A binder for this site on holo-[acyl-carrier-protein] synthase, from a Marinimicrobia bacterium, faced a mixed chemical problem: hydrophobic side chains lay among lysines and arginines on the target's helices, beside a strand offering both nonpolar surface and backbone hydrogen-bonding groups. All structures and binding outcomes described here were computed, not measured.

Target sequence: MLAIGIDIVKISRIESIIKDRGEKFLDKIFTQKEIDYCNSNKKPFQHFSGKFSAKESVKKALLSKKITDFISLKDIEIINNQDKSPYVSIHKDFVGDLNCHISISHDGDYAVAFAVIEK

Starting 78-residue minibinder: SDNLSPAEVRSIIIQNQKDYYKLIMREYRQLLKDNGIDEDKVDDADLAKVSDDVDDTYYVHVFQIENTAETIKVLEAQ

Structure prediction before any mutation:
């Protein structure tokens, strides 16, 4: 089984809605660990956008193969290793032994993420 | 074999976005229905009267819907 997802997001749109809605919006999408990581960096909105795009990519992949009927973005946690490379932790019982791989890039006002899920 | 052309890969990715759009739109409509909100007459005051949680969830769904629509436009323009 192989599932893929891709997402592209405007960093300025992420910045705008975060500034408009504040912490309540962040809390619906991101774990506190993710928020702390993004805010510890020089370009927090670039990092929020990368994690958002990664979460969307993973969700698209999961739903495309009907691995689940629903999952919230907060349940898809994008964690950084000591070398800053990202990996995915999915906080749902159905995950089992799924291997989820992500890649996050950004250029200009865009962040893009790609997810591959295999069993 | 999995020898898909670039055009076939692009088509699969675009269809994945369109399928996702339908699913997120369903989540959005279910949120409104569960809270007695008419999809045609959404008002910030009505959202706030229900709860802050519903209000915030609404804006996440709107953002996801708008972002997915933009991703489709970008991919189709290639």
């Amino acid at each position: 089984m192989l599932a893929i997802g891709i997402d592209i997001v405007k960093i300025s749109r992420i910045e705008s809605i975060i500034k408009d809605r504040g912490e309540k919006f962040l809390d619906k999408i991101f774990t506190q660990k993710e928020i702390d990581y993004c805010n510890s960096n020089k370009k927090p909105f670039q990092h929020f956008s990368g994690k958002f795009s990664a979460k969307e990519s993973v969700k698209k992949a999961l739903l495309s193969k009907k691995i689940t009927d629903f999952i919230s973005l907060k349940d898809i946690e994008i964690i950084n290793n000591q070398d800053k490379s990202p990996y995915v932790s999915i906080h749902k019982d159905f995950v089992g032994d799924l291997n989820c791989h992500i890649s996050i890039s950004h250029d200009g006002d865009y962040a893009v993420a790609f997810a591959v899920i295999e069993k | 074999s999995d020898n898909l052309s670039p055009a076939e890969v692009r088509s699969i990715i675009i269809q994945n976005q369109k399928d996702y759009y339908k699913l997120i739109m369903r989540e959005y409509r279910q949120l409104l229905k569960d809270n007695g909100i008419d999809e045609d007459k959404v008002d910030d005051a009505d959202l706030a009267k229900v709860s802050d949680d519903v209000d915030d969830t609404y804006y996440v769904h709107v953002f996801q819907i708008e972002n997915t629509a933009e991703t489709i436009k970008v991919l189709e323009a290639q």

The binder met the target through its first and third helices. Each variant was made from, and compared with, the best design up to that point, called the template. All changes were in the binder.

In D52H/F63L, the original aspartate formed a salt bridge with target K24, and the phenylalanine lay against target V9, R13, I14, I17 and F52. Predicted engagement with the target intensified greatly, and this variant became the template. Binder H52 only grazed target R21, while the leucine settled among target I14, I17, F25 and F52. Binder E27 lost its salt bridge to target K59. Leucine may have fitted the hydrophobic patch better, although neither change was tested alone.

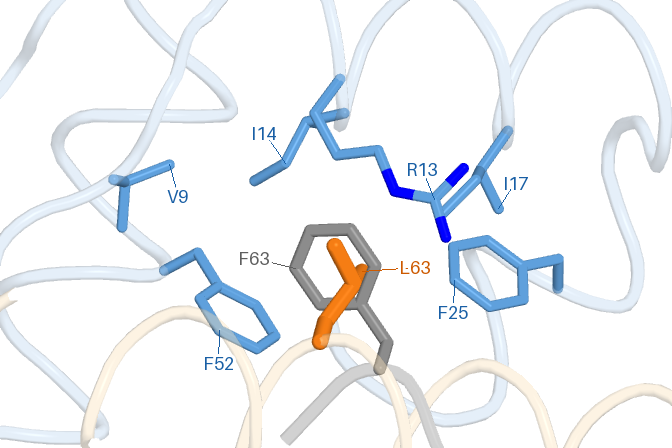
F63L with target V9, R13, I14, I17, F25 and F52, showing the old side chain in gray, the new in orange and target residues in blue. Each close-up shows one of several predicted models, with close polar atoms joined by dashes; the text follows the consensus of the predictions, so the two can differ.

Y20E/L63F/V74L reversed that leucine change, altered a valine touching target I8, and replaced a first-helix tyrosine that hydrogen-bonded to target E56 and rested on target K59, K60 and L63. The variant was predicted to bind far less strongly than the template. No reliable pose emerged. Since the starting design had accommodated F63, a likelier cause was exchanging the tyrosine ring for a negative charge beside target E56.

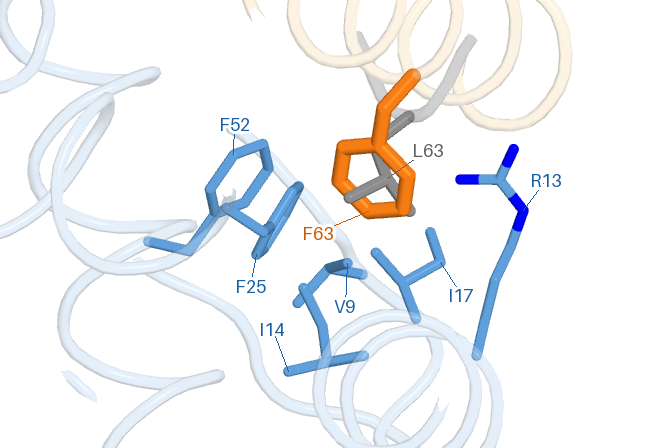
L63F with target V9, R13, I14, I17, F25 and F52.

Y20L/Q64A/E70D replaced two hydrogen-bond partners of target E56, along with a glutamate that brushed target I8. With these changes, computed affinity fell sharply. The binder could not be placed with confidence, plausibly because neither leucine nor alanine could offer the target carboxylate a side-chain hydrogen bond.

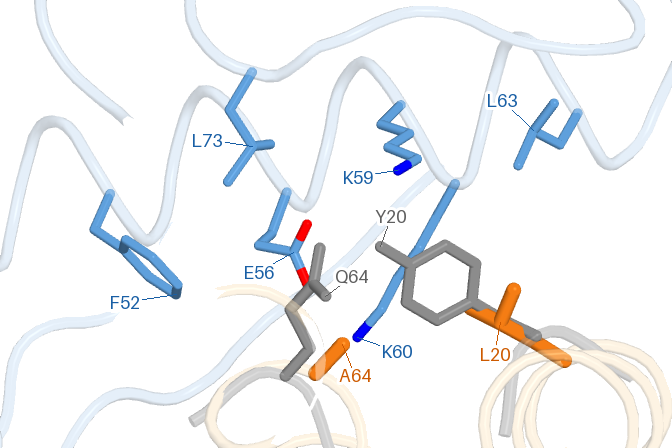
Y20L/Q64A laid onto the template's pose, with target F52, E56, K59, K60, L63 and L73.

Y20E/D53W/T71M altered the same tyrosine, an aspartate paired with target K28, and a threonine that touched target I6 and hydrogen-bonded to the backbone of target I8. So changed, the binder was expected to bind much less strongly. Its position was uncertain, and any of the three polar interactions given up could have mattered.

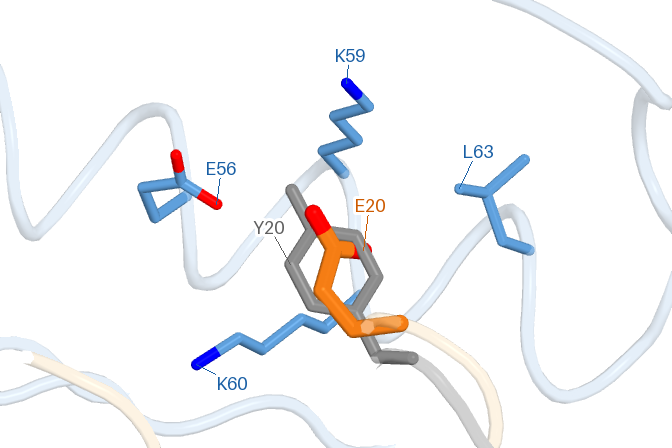
Y20E with target E56, K59, K60 and L63.

In D55V/N67S, both on the third helix, the aspartate had formed a salt bridge with target R21 and the asparagine had contacted target I8 and V9. Modelled engagement faded markedly. There was no dependable pose to inspect, but valine's inability to pair with arginine offered one explanation.

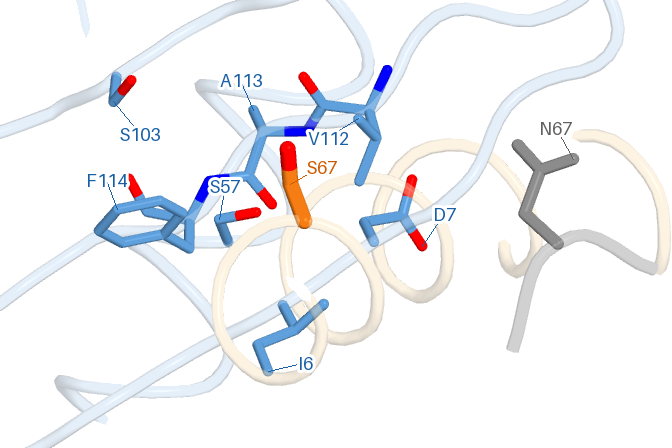
N67S laid onto the template's pose, with target residues including I6, D7, S57 and F114.

T57G/T71I replaced two threonines, hydrogen-bonded respectively to target K28 and the backbone of target I8. Predicted binding was far weaker than the template's. Glycine scarcely reached the lysine, and isoleucine lay against target I6, D7 and I8 without the hydrogen bond. Nonpolar contact apparently did not make up for the missing hydroxyls, and glycine may also have loosened the helix.

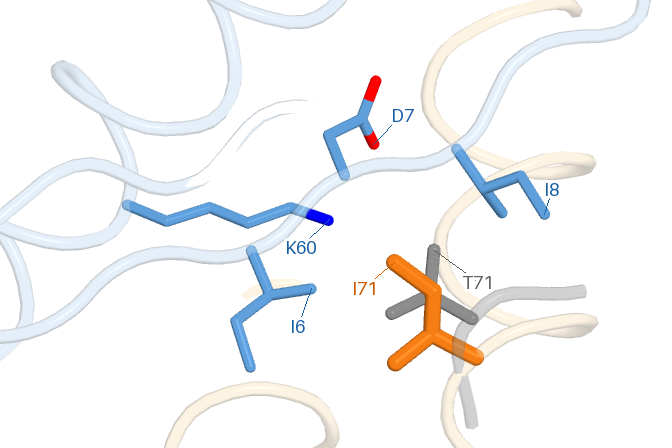
T71I with target I6, D7, I8 and K60.

In I13L/Q17N/N67A, the isoleucine had touched target I4, the glutamine had hydrogen-bonded to target K60 and the I6 backbone, and the asparagine had contacted target I8 and V9. When the binder carried these changes, its predicted affinity rose, and it became the template. Binder L13 spread across target I4, G5, I6 and F114, binder N17 kept the bond to the lysine, and binder A67 retained contact with target V9. Binder I12 also gained contact with target I4, and binder N16 bonded to that residue's backbone. Better seating of the first helix along the strand may have explained the gain, though no single change could be credited.

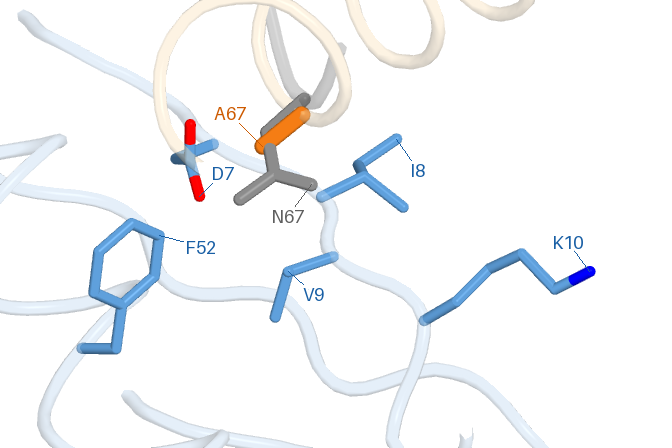
N67A with target D7, I8, V9, K10 and F52.

Q64N/T71M/V74Y changed a glutamine that touched target F52 and bonded to target E56, the threonine bonded to the target I8 backbone, and the valine resting on that isoleucine. Thus altered, the binder was computed to bind far less strongly. Binder N64 kept the hydrogen bond but lost the packing, M71 touched the strand without bonding to it, and Y74 found no stable partner. Each loss could have contributed.

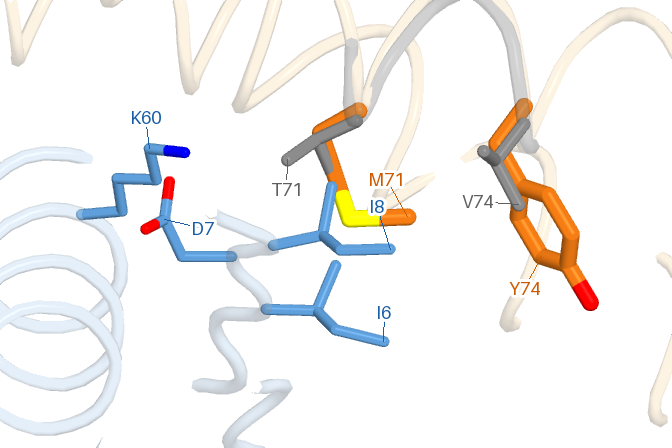
T71M/V74Y with target I6, D7, I8 and K60.

V9W/Y20R/T57H replaced a valine in marginal contact with target I4, the tyrosine bonded to target E56, and the threonine bonded to target K28. Predicted engagement weakened greatly. The tryptophan reached target L2 and I4, and the arginine formed a salt bridge with target E56 but sat close to target K59. The histidine hardly met target K28, and binder N16 lost its bond to the strand. Charge repulsion and lost hydrogen bonds probably outweighed the added contacts.

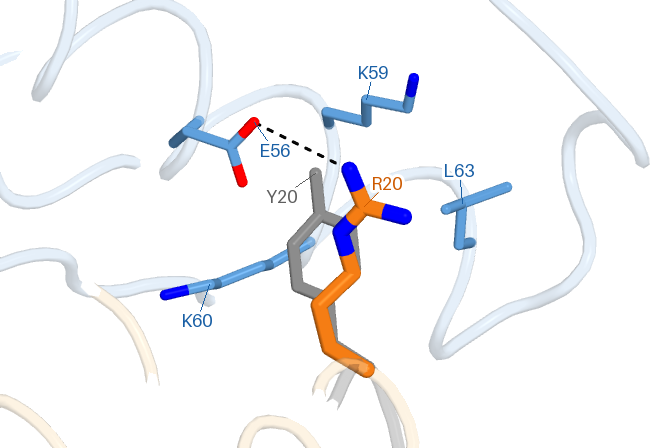
Y20R with target E56, K59, K60 and L63.

In L4D/Y59Q/E66F, the loop leucine had grazed target L2, the tyrosine had covered target I17, R21 and F25, and the glutamate had paired with target R13. The variant bound less strongly than the template in the prediction. Binder D4 made no lasting contact, Q59 no longer reached target I17, and F66 touched target R13 without a charge to offer it. Binder D53 and D55 also lost their salt bridges, suggesting a poorer match to the basic surface.

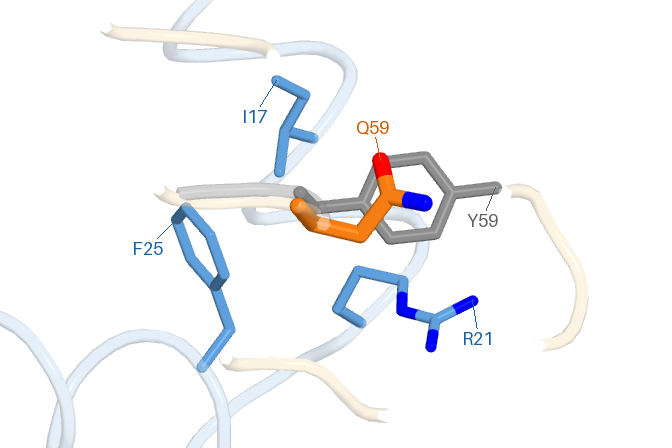
Y59Q with target I17, R21 and F25.

D55V/E66D changed the acidic partners of target R21 and R13, respectively. With this pair in place, expected affinity dropped steeply, and no trustworthy pose was obtained. The recurrence of D55V cast suspicion on that change, although the shorter acid at binder position 66 might also have fallen short of its arginine.

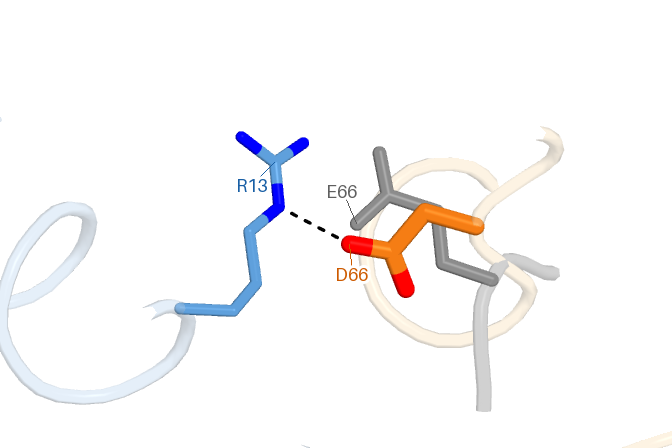
E66D with target R13.

D55P/D56V/A67F replaced two aspartates paired with target R21, the second also touching target F25 and K28, and the alanine against target V9. So modified, the binder was predicted to bind much more weakly. Its placement was unresolved. Lost charge, a proline within the helix and crowding by phenylalanine were all possible causes.

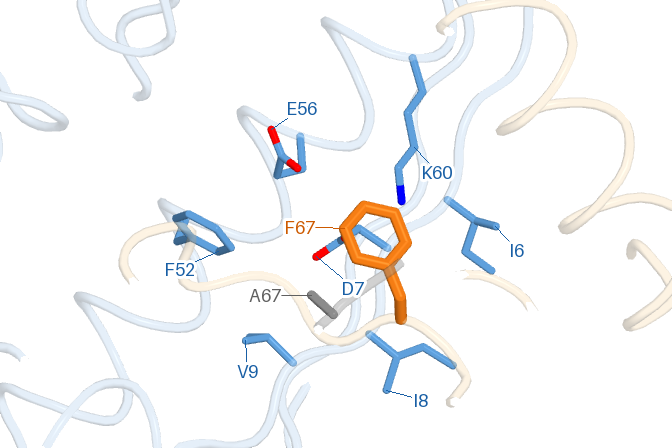
A67F laid onto the template's pose, with target I6, D7, I8, V9, F52, E56 and K60.

In A67S/E70K, the alanine had touched target V9 and the glutamate target Y110. Modelled engagement remained about steady, and the template was retained. Both contacts persisted, while serine added a hydrogen bond to target D7 and lysine reached target I8, without evident benefit. This tolerance of serine pointed toward D55V as the liability in D55V/N67S, albeit on a different template.

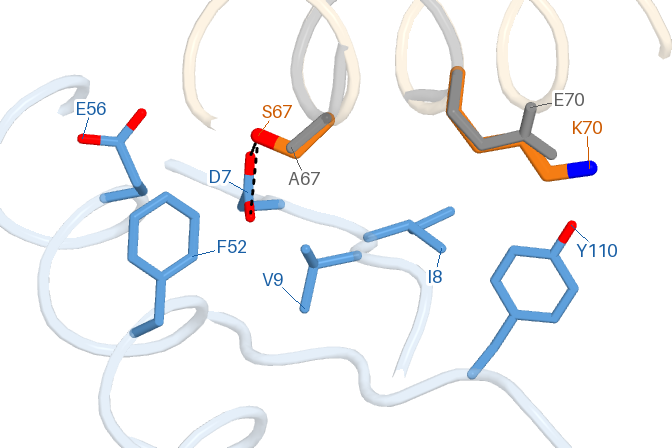
A67S/E70K with target D7, I8, V9, F52, E56 and Y110.

D56V/A67H changed the aspartate contacting target R21, F25 and K28, and again the alanine beside target V9. The variant was computed to bind about as strongly as the template and was not carried forward. Valine gave up the salt bridge but lay against target K24, F25 and K28, while histidine touched target V9 and I14 and bonded to the backbone of target K10. Either that salt bridge was dispensable or the new contacts offset its loss.

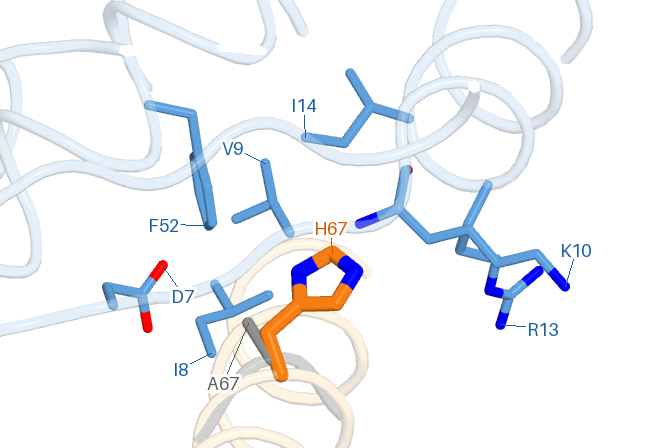
A67H with target D7, I8, V9, K10, R13, I14 and F52.

L13P/E70D/T71S replaced the leucine spanning target I4, G5, I6 and F114, the glutamate on target Y110, and the threonine at target I6 and I8. When the binder carried these changes, predicted affinity fell greatly, and no convincing pose remained. Proline probably distorted the first helix where it met the strand, though serine's lack of the threonine methyl group may also have mattered.

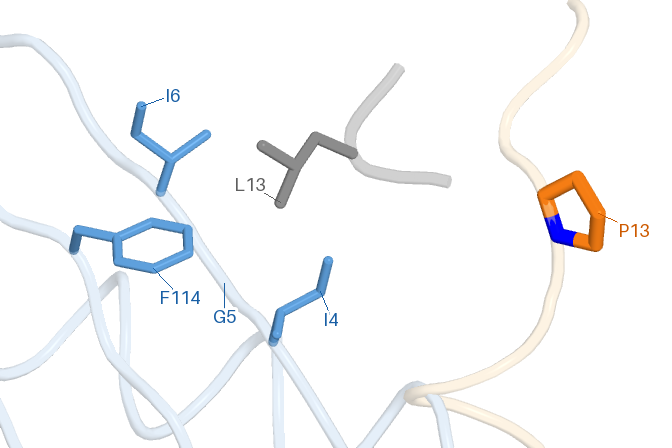
L13P laid onto the template's pose, with target I4, G5, I6 and F114.

L13K/D56Y altered the same strand-facing leucine and one of the aspartates paired with target R21. With both changes, the binder was expected to bind about as strongly, so the template stood. Lysine kept contact with target I6 and F114, presumably through its methylene groups, and tyrosine lay across target R21, K24, F25 and K28. Binder D44 gained a salt bridge and Y59 a hydrogen bond to target R21, perhaps compensating for the missing aspartate.

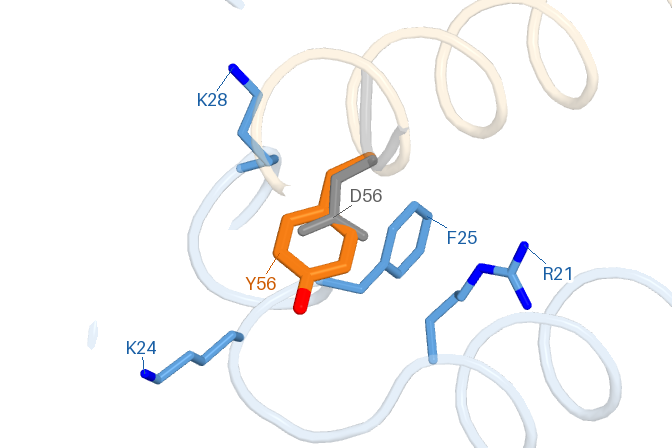
D56Y with target R21, K24, F25 and K28.

In D55N/V60M/L75F, the aspartate had paired with target R21, the valine had nestled against target F25 and I29, and the leucine had skimmed target I6. Predicted engagement faded sharply, leaving no reliable pose. Loss of charge at binder position 55 was again a candidate cause, as was crowding by the longer methionine.

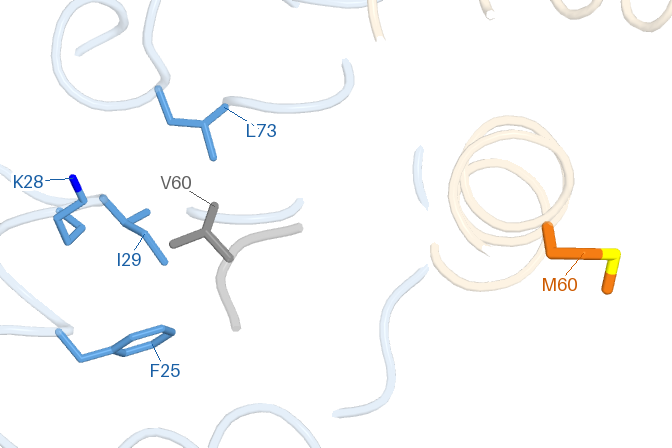
V60M laid onto the template's pose, with target F25, K28, I29 and L73.

The best design overall carried I13L/Q17N/D52H/F63L/N67A. It had a confidently modelled interface and was predicted to bind far more strongly than the starting design.

Its sequence: SDNLSPAEVRSILIQNNKDYYKLIMREYRQLLKDNGIDEDKVDDADLAKVSHDVDDTYYVHVLQIEATAETIKVLEAQ

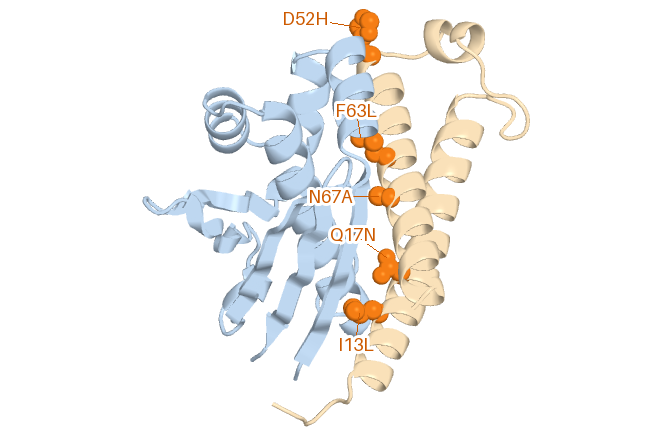
The whole final complex, with the target in pale blue, the binder in pale orange and side chains differing from the start as orange spheres.

The predictions favored a binder that combined compact hydrophobic side chains with well-placed polar groups. On the first helix, this meant leucine at 13 along the target strand, asparagines at 16 and 17 for hydrogen bonding, and tyrosine at 20 to bond with target E56 while packing against the neighboring lysines. On the third, binder Y59, V60 and L63 covered the hydrophobic patch around target F25, while T57, Q64 and T71 bonded to target K28, E56 and the I8 backbone, respectively. Acids at binder positions 53, 55 and 66 matched target K28, R21 and R13.

Every variant that changed binder Y20, D55 or T71 had much weaker predicted binding, although each carried other changes too. Positions 56, 67 and 70 accepted quite different side chains in some combinations, and position 13 accepted lysine. The predictions disfavored variants that put proline or glycine in the contacting helices, placed either charge at position 20, or traded the hydroxyl at position 71 for hydrophobic bulk.